Mutating a minibinder against a LigB-like protein

The target was a LigB-like protein from Leptospira interrogans, possibly a single domain of it.

Target sequence: MPAALVSISVSPTNSTVAKGLQENFKATGIFTDNSNSDITDQVTWDSSNTDILSISNASDSHGLASTLNQGNVKVTASIGGIQGSTDFKVTQALEHHHHHH

Starting binder: SKEEKEKIIKKFEELLEKVKKIGDENLALIVEYQIELVKEGNLEVAERLLKILEEQKWYEKDEKYKEVYKIMKEILKEAIEFLKQ

Computed backbone of the complex, before any changes:
């Protein structure tokens, strides 16, 4: 019997990132034989609000997220009828560190 | 008993037919795996699987999967109680 996917774990969990920075999400599959594997490139990534955070499904950047506006979102990874998700927060940009003299 | 075991396996086999109509190959494998757990008497693995399934709530809002996952968990609980005997 081949192992079957039973759940997806998304990491990092409950993370916070300043606007303008990026986050790399990882999806870990948990299988019927209790094995784990990295399935980041096999899941479909979704953001609950793409005005706040966009996340890539492009072939060389699965799970790469760009922060666009302050707020809270849910990031979801899915294959077929299996989903995993995490909350994510975007905070204000780090503008005060960019003063030129 | 052997008869009780065969009844549980039949319930999973009936569920498997419903799952095939959905067309989700991975879910069909999950049901087939549970049949093997019952046949082999793998109580610890069955309990671990139920814990994983109980922690996943995404299907409760999915009209396609809601009933199938509910039935599957019910049969697995019955199987676990059988295996504890």
């Amino acid at each position: 019997m081949p192992a079957a996917l039973v759940s997806i774990s998304v990491s990092p969990t409950n993370s916070t990132v300043a606007k303008g920075l990026q986050e790399n999400f990882k999806a870990t599959g948990i299988f019927t034989d209790n094995s784990n594997s990295d399935i980041t490139d096999q899941v479909t990534w979704d953001s609950s609000n793409t005005d706040i955070l966009s996340i890539s499904n492009a072939s060389d950047s699965h799970g790469l997220a760009s922060t666009l506006n302050q707020g809270n979102v849910k990031v979801t990874a899915s294959i077929g009828g299996i989903q995993g998700s995490t909350d994510f927060k975007v905070t204000q940009a780090l503008e005060h560190h960019h003063h030129h003299h | 008993s052997k008869e009780e075991k065969e009844k549980i396996i039949k319930k999973f086999e009936e569920l498997l037919e419903k799952v095939k109509k959905i067309g989700d190959e991975n879910l069909a494998l999950i049901v087939e795996y549970q049949i093997e757990l019952v046949k082999e008497g793998n109580l610890e693995v069955a309990e671990r699987l139920l814990k994983i399934l109980e922690e996943q709530k995404w299907y409760e809002k999915d009209e396609k999967y809601k009933e199938v996952y509910k039935i599957m968990k019910e049969i697995l609980k019955e199987a676990i109680e059988f295996l504890k005997q």

Every structure and binding outcome described here came from computation, and none from experiment.

In round 1, the Glu36Tyr variant had a weaker predicted hold on the target than the starting design, which remained the baseline. The mutation replaced an acid in the binder's second helix with an aromatic ring. Neither design settled into a reliable pose, so no contact could explain the difference.

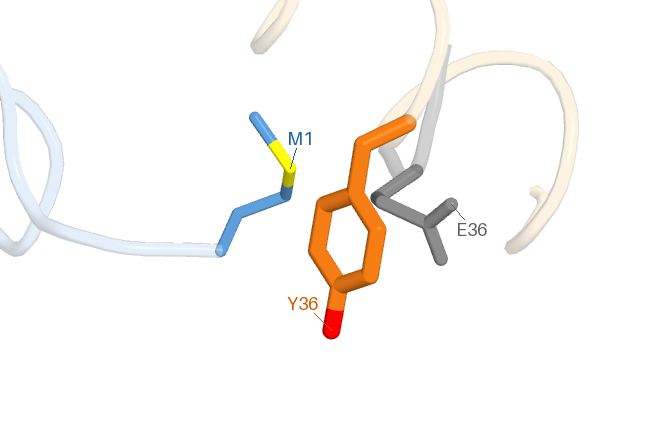
Glu36Tyr and target Met1, with the old side chain in gray, the new one in orange and the target in blue. Dashes in these pictures mark polar contacts in a single prediction; only those that persist from model to model count as bonds in the text.

In round 2, Tyr33Asn made for a worse predicted binder and was dropped. It put a small amide in place of a large ring in the same helix. The binder's placement was still uncertain, leaving the cause open.

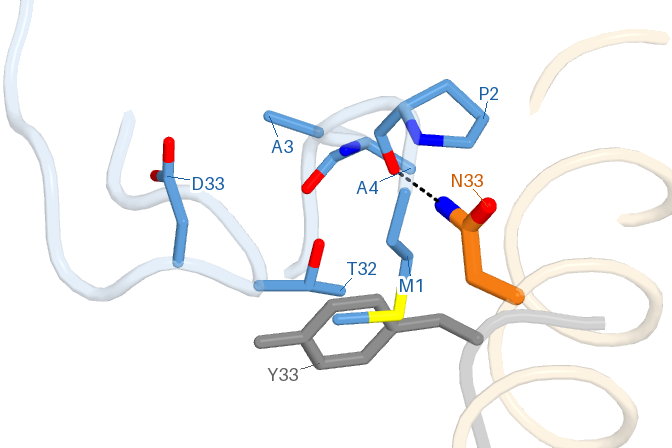
Tyr33Asn with target Met1 to Ala4, Thr32 and Asp33.

In round 3, Gln56Met appeared unfavorable to predicted binding and was set aside. This loop residue kept roughly its length but lost its polar tip. Again there was no dependable pose to interpret.

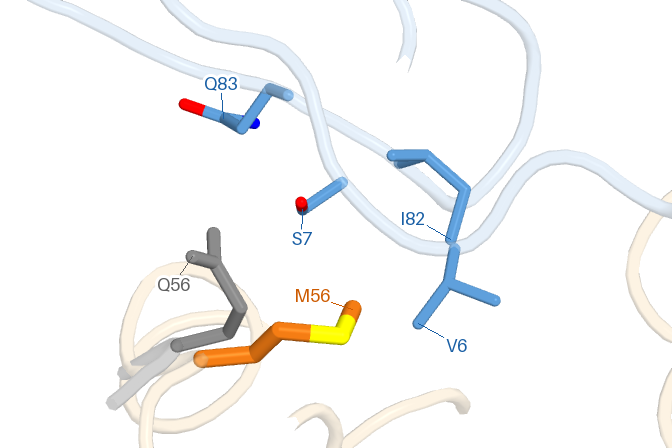
Gln56Met with target Val6, Ser7, Ile82 and Gln83.

In round 4, the Tyr59Asn form was predicted to grip the target far more tightly and became the baseline. With tyrosine at this loop position, the binder had lacked a convincing pose. Now Asn59 hydrogen-bonded to the backbone of target Gly80, lay against target Gly81 and formed a backbone-to-backbone hydrogen bond with it. Glycines leave the main chain exposed, and a short amide probably suited that surface better than a bulky ring.

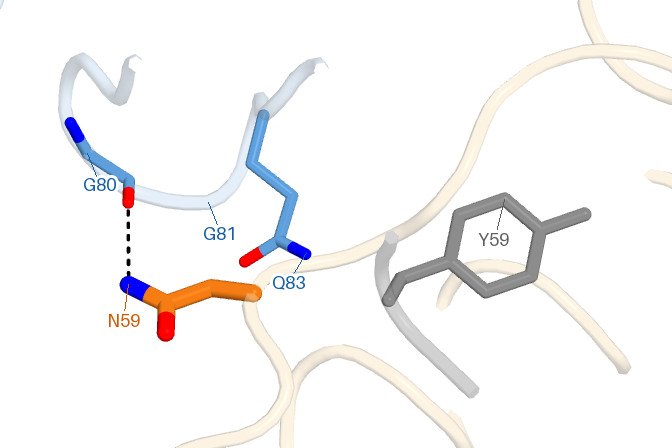
Tyr59Asn with target Gly80, Gly81 and Gln83, the old binder overlaid on the new pose.

Round 5 combined Glu32Ser, Asn59Asp, Glu60Asp and Lys61Ile, and predicted binding worsened, so none was kept. In the second helix, Ser32 rested on target Met1 as the glutamate had. In the loop, Asp59 lost the contacts with the target's glycines, and Asp60 only grazed target Gln83, to which the Glu60 backbone had been hydrogen-bonded. Ile61 packed against Gln83 in place of the lysine's salt bridge to target Asp46. Binder Tyr69 also came to rest on target Gly81. Aspartate's side chain cannot donate a hydrogen bond as asparagine's can, making position 59 a plausible but unproven cause.

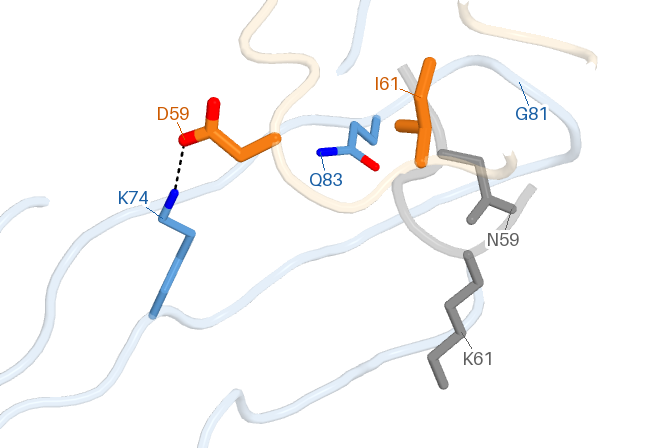
Asn59Asp and Lys61Ile with target Lys74, Gly81 and Gln83, the old binder overlaid on the new pose.

In round 6, the Val45Gln variant had a stronger predicted hold and became the baseline. Valine, in the third helix, had made no lasting contact, while the longer, polar glutamine just reached target Thr32 and Asn34. Elsewhere, binder Tyr69 packed against target Gly81, and binder Lys57 came near the like-charged target Lys74. These light and mixed changes did not clearly explain the gain.

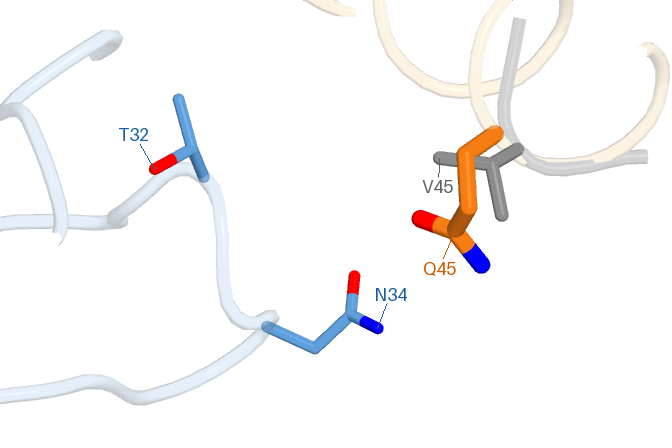
Val45Gln with target Thr32 and Asn34.

In round 7, Ile30Lys made for a much worse predicted binder and was rejected. Ile30, in the second helix, had packed against target Val6, and with lysine the binder no longer had a reliable pose. A charged group was probably costly to bury against this hydrophobic strand residue.

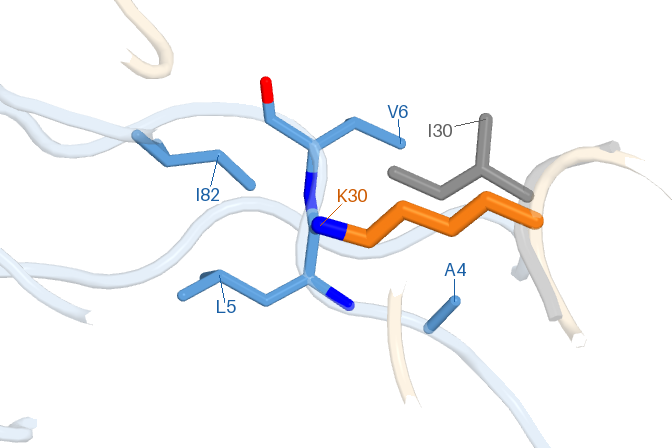
Ile30Lys with target Ala4, Leu5, Val6 and Ile82, the variant overlaid on the earlier pose.

In round 8, Ile30His, Gln45Tyr, Arg48His and Lys57Asp together appeared unfavorable to predicted binding, and the baseline stood. His30 still touched target Val6, though with a more polar side chain. Tyr45 hydrogen-bonded to the backbone of target Thr32 and packed against target Asn34. In the third helix, His48 kept the arginine's hydrogen bond to Asn34 but lost both its packing there and its bond to the backbone of target Phe31. Asp57, in the loop, removed the like-charge pairing with target Lys74 and hydrogen-bonded to target Gln83 and Ser85. The added contacts did not yield a better design, and no single mutation could be blamed.

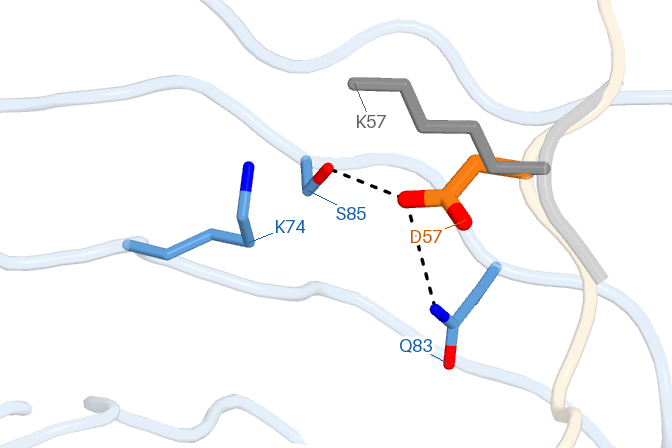
Lys57Asp with target Lys74, Gln83 and Ser85.

In round 9, the form carrying Asn26Ser, Arg48Leu, Lys57Arg and Tyr65Leu was predicted to grip far less tightly and was discarded. Asn26, in the second helix, had packed against target Ala4 and Leu5 and hydrogen-bonded to the Leu5 backbone. Arg48 had bonded to target Phe31 and Asn34, Lys57 had sat near target Lys74, and Tyr65, in the fourth helix, had covered target Gly80 and Gly81. The variant had no dependable pose, perhaps because several anchors were altered at once.

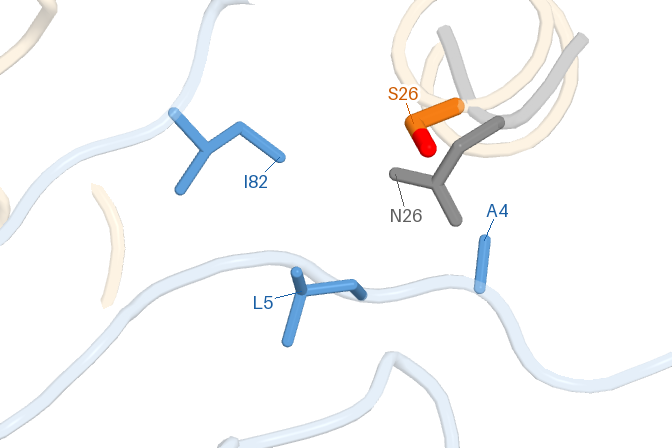
Asn26Ser with target Ala4, Leu5 and Ile82.

Round 10 tested Tyr33Leu, and predicted binding worsened sharply, leaving the baseline in place. Tyr33 had packed against target Met1 and Thr32 and hydrogen-bonded to the Thr32 backbone. Leucine kept only the packing on Thr32. Binder Glu32 also lost touch with target Met1, and binder Leu49 with target Val6. Since asparagine had also fared poorly here, the position seemed to need tyrosine's combination of a broad ring and a far-reaching hydroxyl.

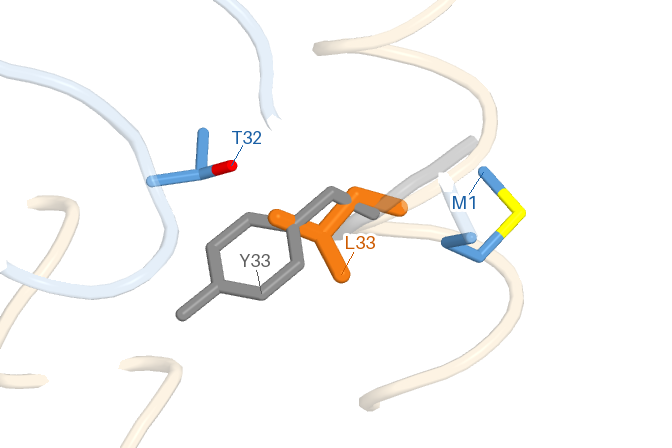
Tyr33Leu with target Met1 and Thr32.

In round 11, the Glu36Phe variant had a much weaker predicted hold and was dropped. Phenylalanine packed against target Met1 just as glutamate had. However, binder Glu32 lost its contact with Met1, Asn59 stopped packing against target Gly81, and Lys57 moved away from target Lys74. Together with round 1, this suggested that an aromatic ring at position 36 unsettled the fit, although the local contact did not show why.

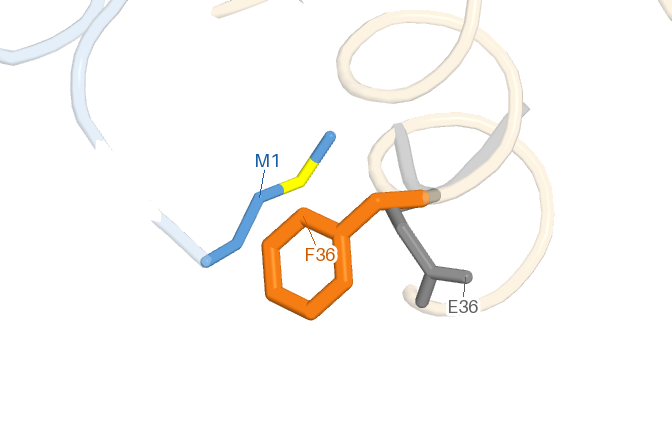
Glu36Phe with target Met1.

In round 12, Tyr69Phe made for a better predicted binder and was carried forward. Tyrosine, in the fourth helix, had packed against target Gly81, and phenylalanine contacted target Ile82 as well. Removing the hydroxyl probably let the ring sit more comfortably against that hydrophobic side chain. Binder Asp24 also gained a hydrogen bond to the Gly81 backbone, while binder Glu60 formed a salt bridge with target Lys74 and a backbone hydrogen bond to target Gln83.

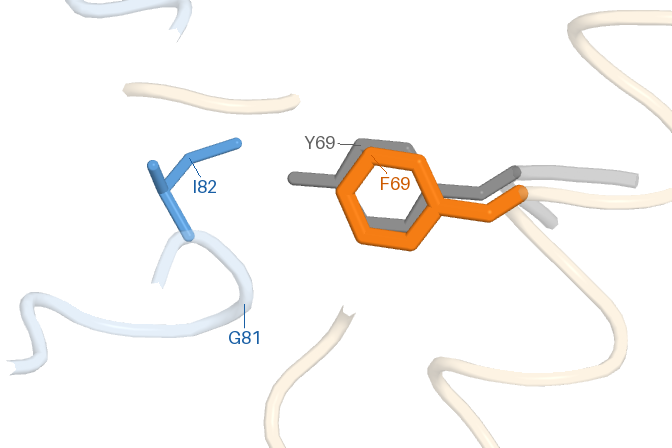
Tyr69Phe with target Gly81 and Ile82.

In round 13, Trp58Tyr seemed of little consequence for predicted binding and was not adopted. The loop tryptophan had only brushed target Gly81 and Gln83, whereas Tyr58 bonded to Gln83 through its backbone, and binder Ile30 reached target Ile82. In exchange, binder Asn59 lost its bond to target Gly80 and its packing on Gly81, and Glu60 lost its salt bridge. The gains and losses may have canceled.

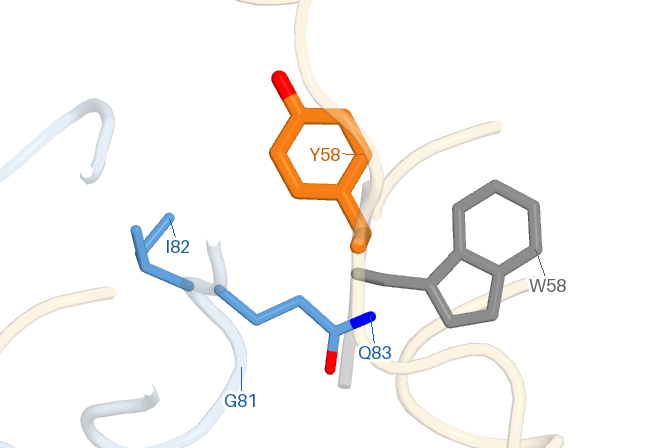
Trp58Tyr with target Gly81, Ile82 and Gln83.

In round 14, the Gln56Asn form was predicted to grip about as tightly as the baseline, which was retained. Glutamine had hydrogen-bonded to the backbone of target Gln83, and the shorter amide bonded to target Ser7 instead. Binder Glu60 lost its links to target Lys74 and Gln83, and binder Lys61 its salt bridge to target Asp46, suggesting that these loop contacts were dispensable.

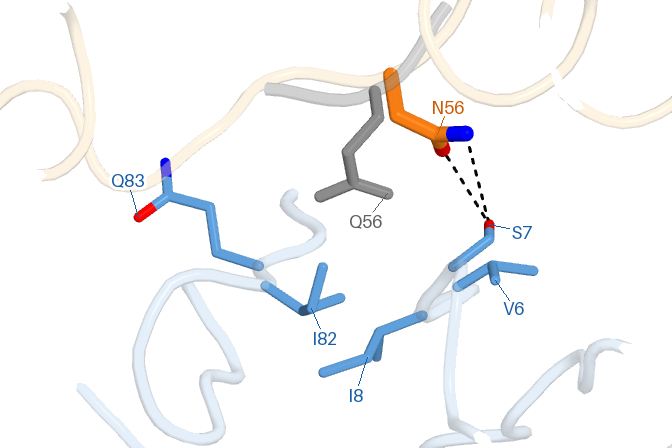
Gln56Asn with target Val6, Ser7, Ile8, Ile82 and Gln83.

Round 15 combined Glu36Val, Arg48Phe, Gln56His and Lys57Gln, and predicted binding worsened greatly, so all were rejected. Val36 still touched target Met1. Phe48 merely skimmed target Asn34, losing the arginine's hydrogen bond, and His56 gave up the bond to the target Gln83 backbone for faint contact with Ser7 and Gln83. Gln57 engaged more than the lysine had, pairing backbones with Gln83 and bonding to target Ser85. Binder Glu60 again lost its links to the target. The missing polar group at position 48 was one possible cause, but it was not isolated.

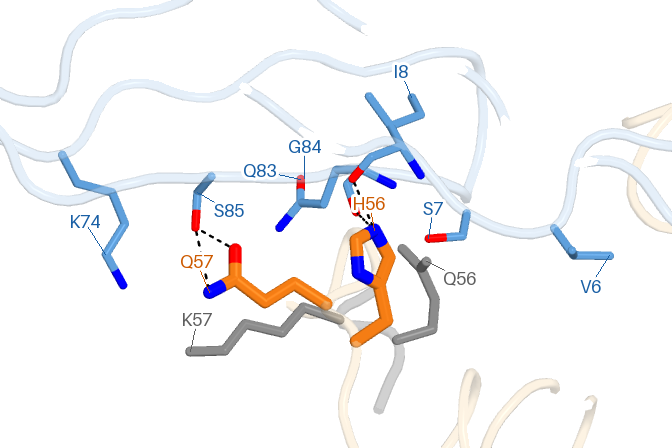
Lys57Gln and Gln56His with target Val6 to Ile8, Lys74 and Gln83 to Ser85.

In round 16, the Asn26Met variant had a far weaker predicted hold and was discarded. Methionine kept the packing against target Leu5 but could not replace the amide's hydrogen bond to its backbone. Binder Ile30 gained contact with Leu5, while Glu60 lost its links to target Lys74 and Gln83. The backbone bond probably mattered more than the extra hydrophobic contact.

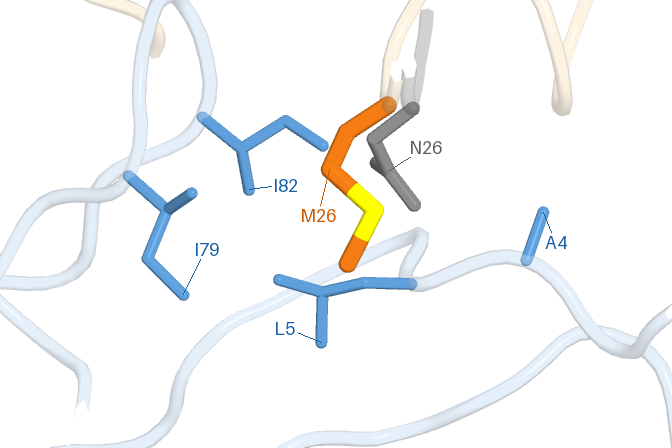
Asn26Met with target Ala4, Leu5, Ile79 and Ile82.

In round 17, Lys2Glu, Gln45Ser, Gln56Asn and Trp58Tyr together made for a better predicted binder, which became the baseline. Position 2, in the first helix, had no lasting target contact before or after. Ser45 and Asn56 gave up their predecessors' contacts, and Tyr58 only brushed target Gly81, Ile82 and Gln83. The gains lay next door: binder Lys57 hydrogen-bonded to target Ser7 and the Ile8 backbone, and Asn59 packed against Gln83. Asn59 lost its bond to target Gly80, and Glu60 its links to Lys74 and Gln83. The loop may have settled into a better fit, but neither loop mutation had helped alone and the credit could not be assigned.

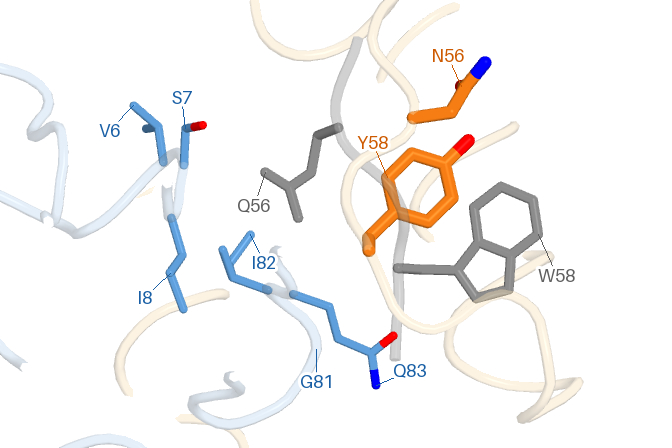
Gln56Asn and Trp58Tyr with target Val6 to Ile8 and Gly81 to Gln83.

In round 18, Arg48Lys appeared to make little difference to predicted binding, and arginine was kept. Lysine preserved the hydrogen bond to target Asn34 but lost the packing there and the bond to the target Phe31 backbone. A long, positively charged donor that reached Asn34 seemed sufficient.

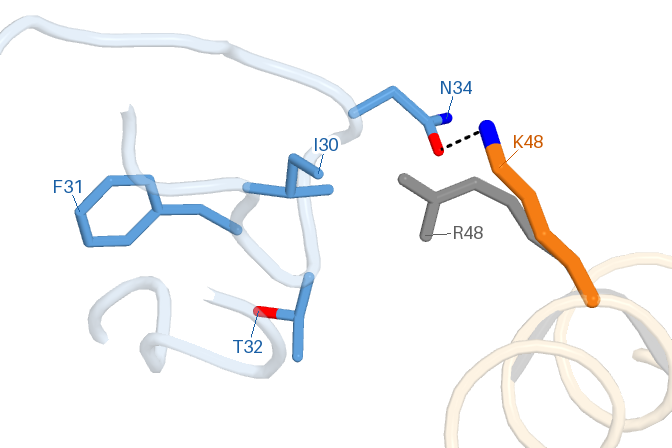
Arg48Lys with target Ile30, Phe31, Thr32 and Asn34.

The best design overall was the one from round 17. It differed from the start by Lys2Glu, Val45Ser, Gln56Asn, Trp58Tyr, Tyr59Asn and Tyr69Phe, with far better predicted binding and a confidently modelled interface.

Final binder: SEEEKEKIIKKFEELLEKVKKIGDENLALIVEYQIELVKEGNLESAERLLKILEENKYNEKDEKYKEVFKIMKEILKEAIEFLKQ

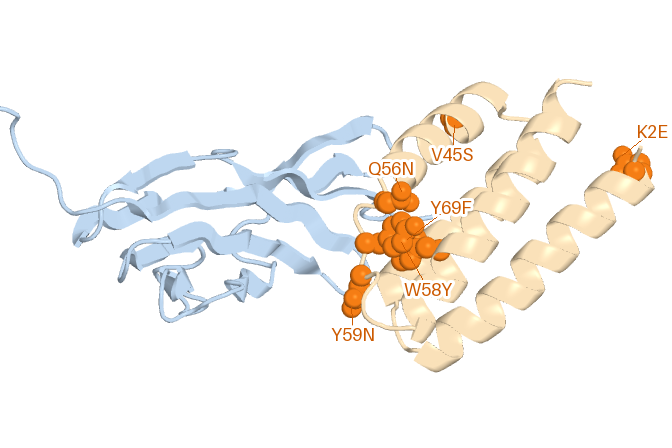
The final complex, with the target in pale blue, the binder in pale orange and the side chains that differ from the start as orange spheres.

The predictions favored a binder that hydrogen-bonded to the target's exposed backbone and covered the hydrophobic residues beside it. Short amides suited binder position 59, at target Gly81, and position 26, at target Leu5. Tyr33 bonded to the backbone of target Thr32, and either arginine or lysine at position 48 served target Asn34. Binder Asp24 and Lys57 added bonds around the target's Gly81, Gln83, Ser7 and Ile8. For packing, binder Ile30, Leu49 and Ile52 covered target Val6, while Leu29 met target Pro2, and Glu32 and Glu36 lay against target Met1. The rings of binder Tyr65 and Phe69 covered the target's glycine loop, with phenylalanine preferred beside target Ile82.

The predictions disfavored lysine at binder position 30, methionine at 26, leucine or asparagine at 33, an aromatic ring at 36 and tyrosine at 59. Aspartate at 59 and histidine or hydrophobic residues at 48 were also suspect, though they were tested only alongside other mutations. The salt bridges from the binder's loop appeared expendable, and extra contacts alone did not guarantee better predicted binding.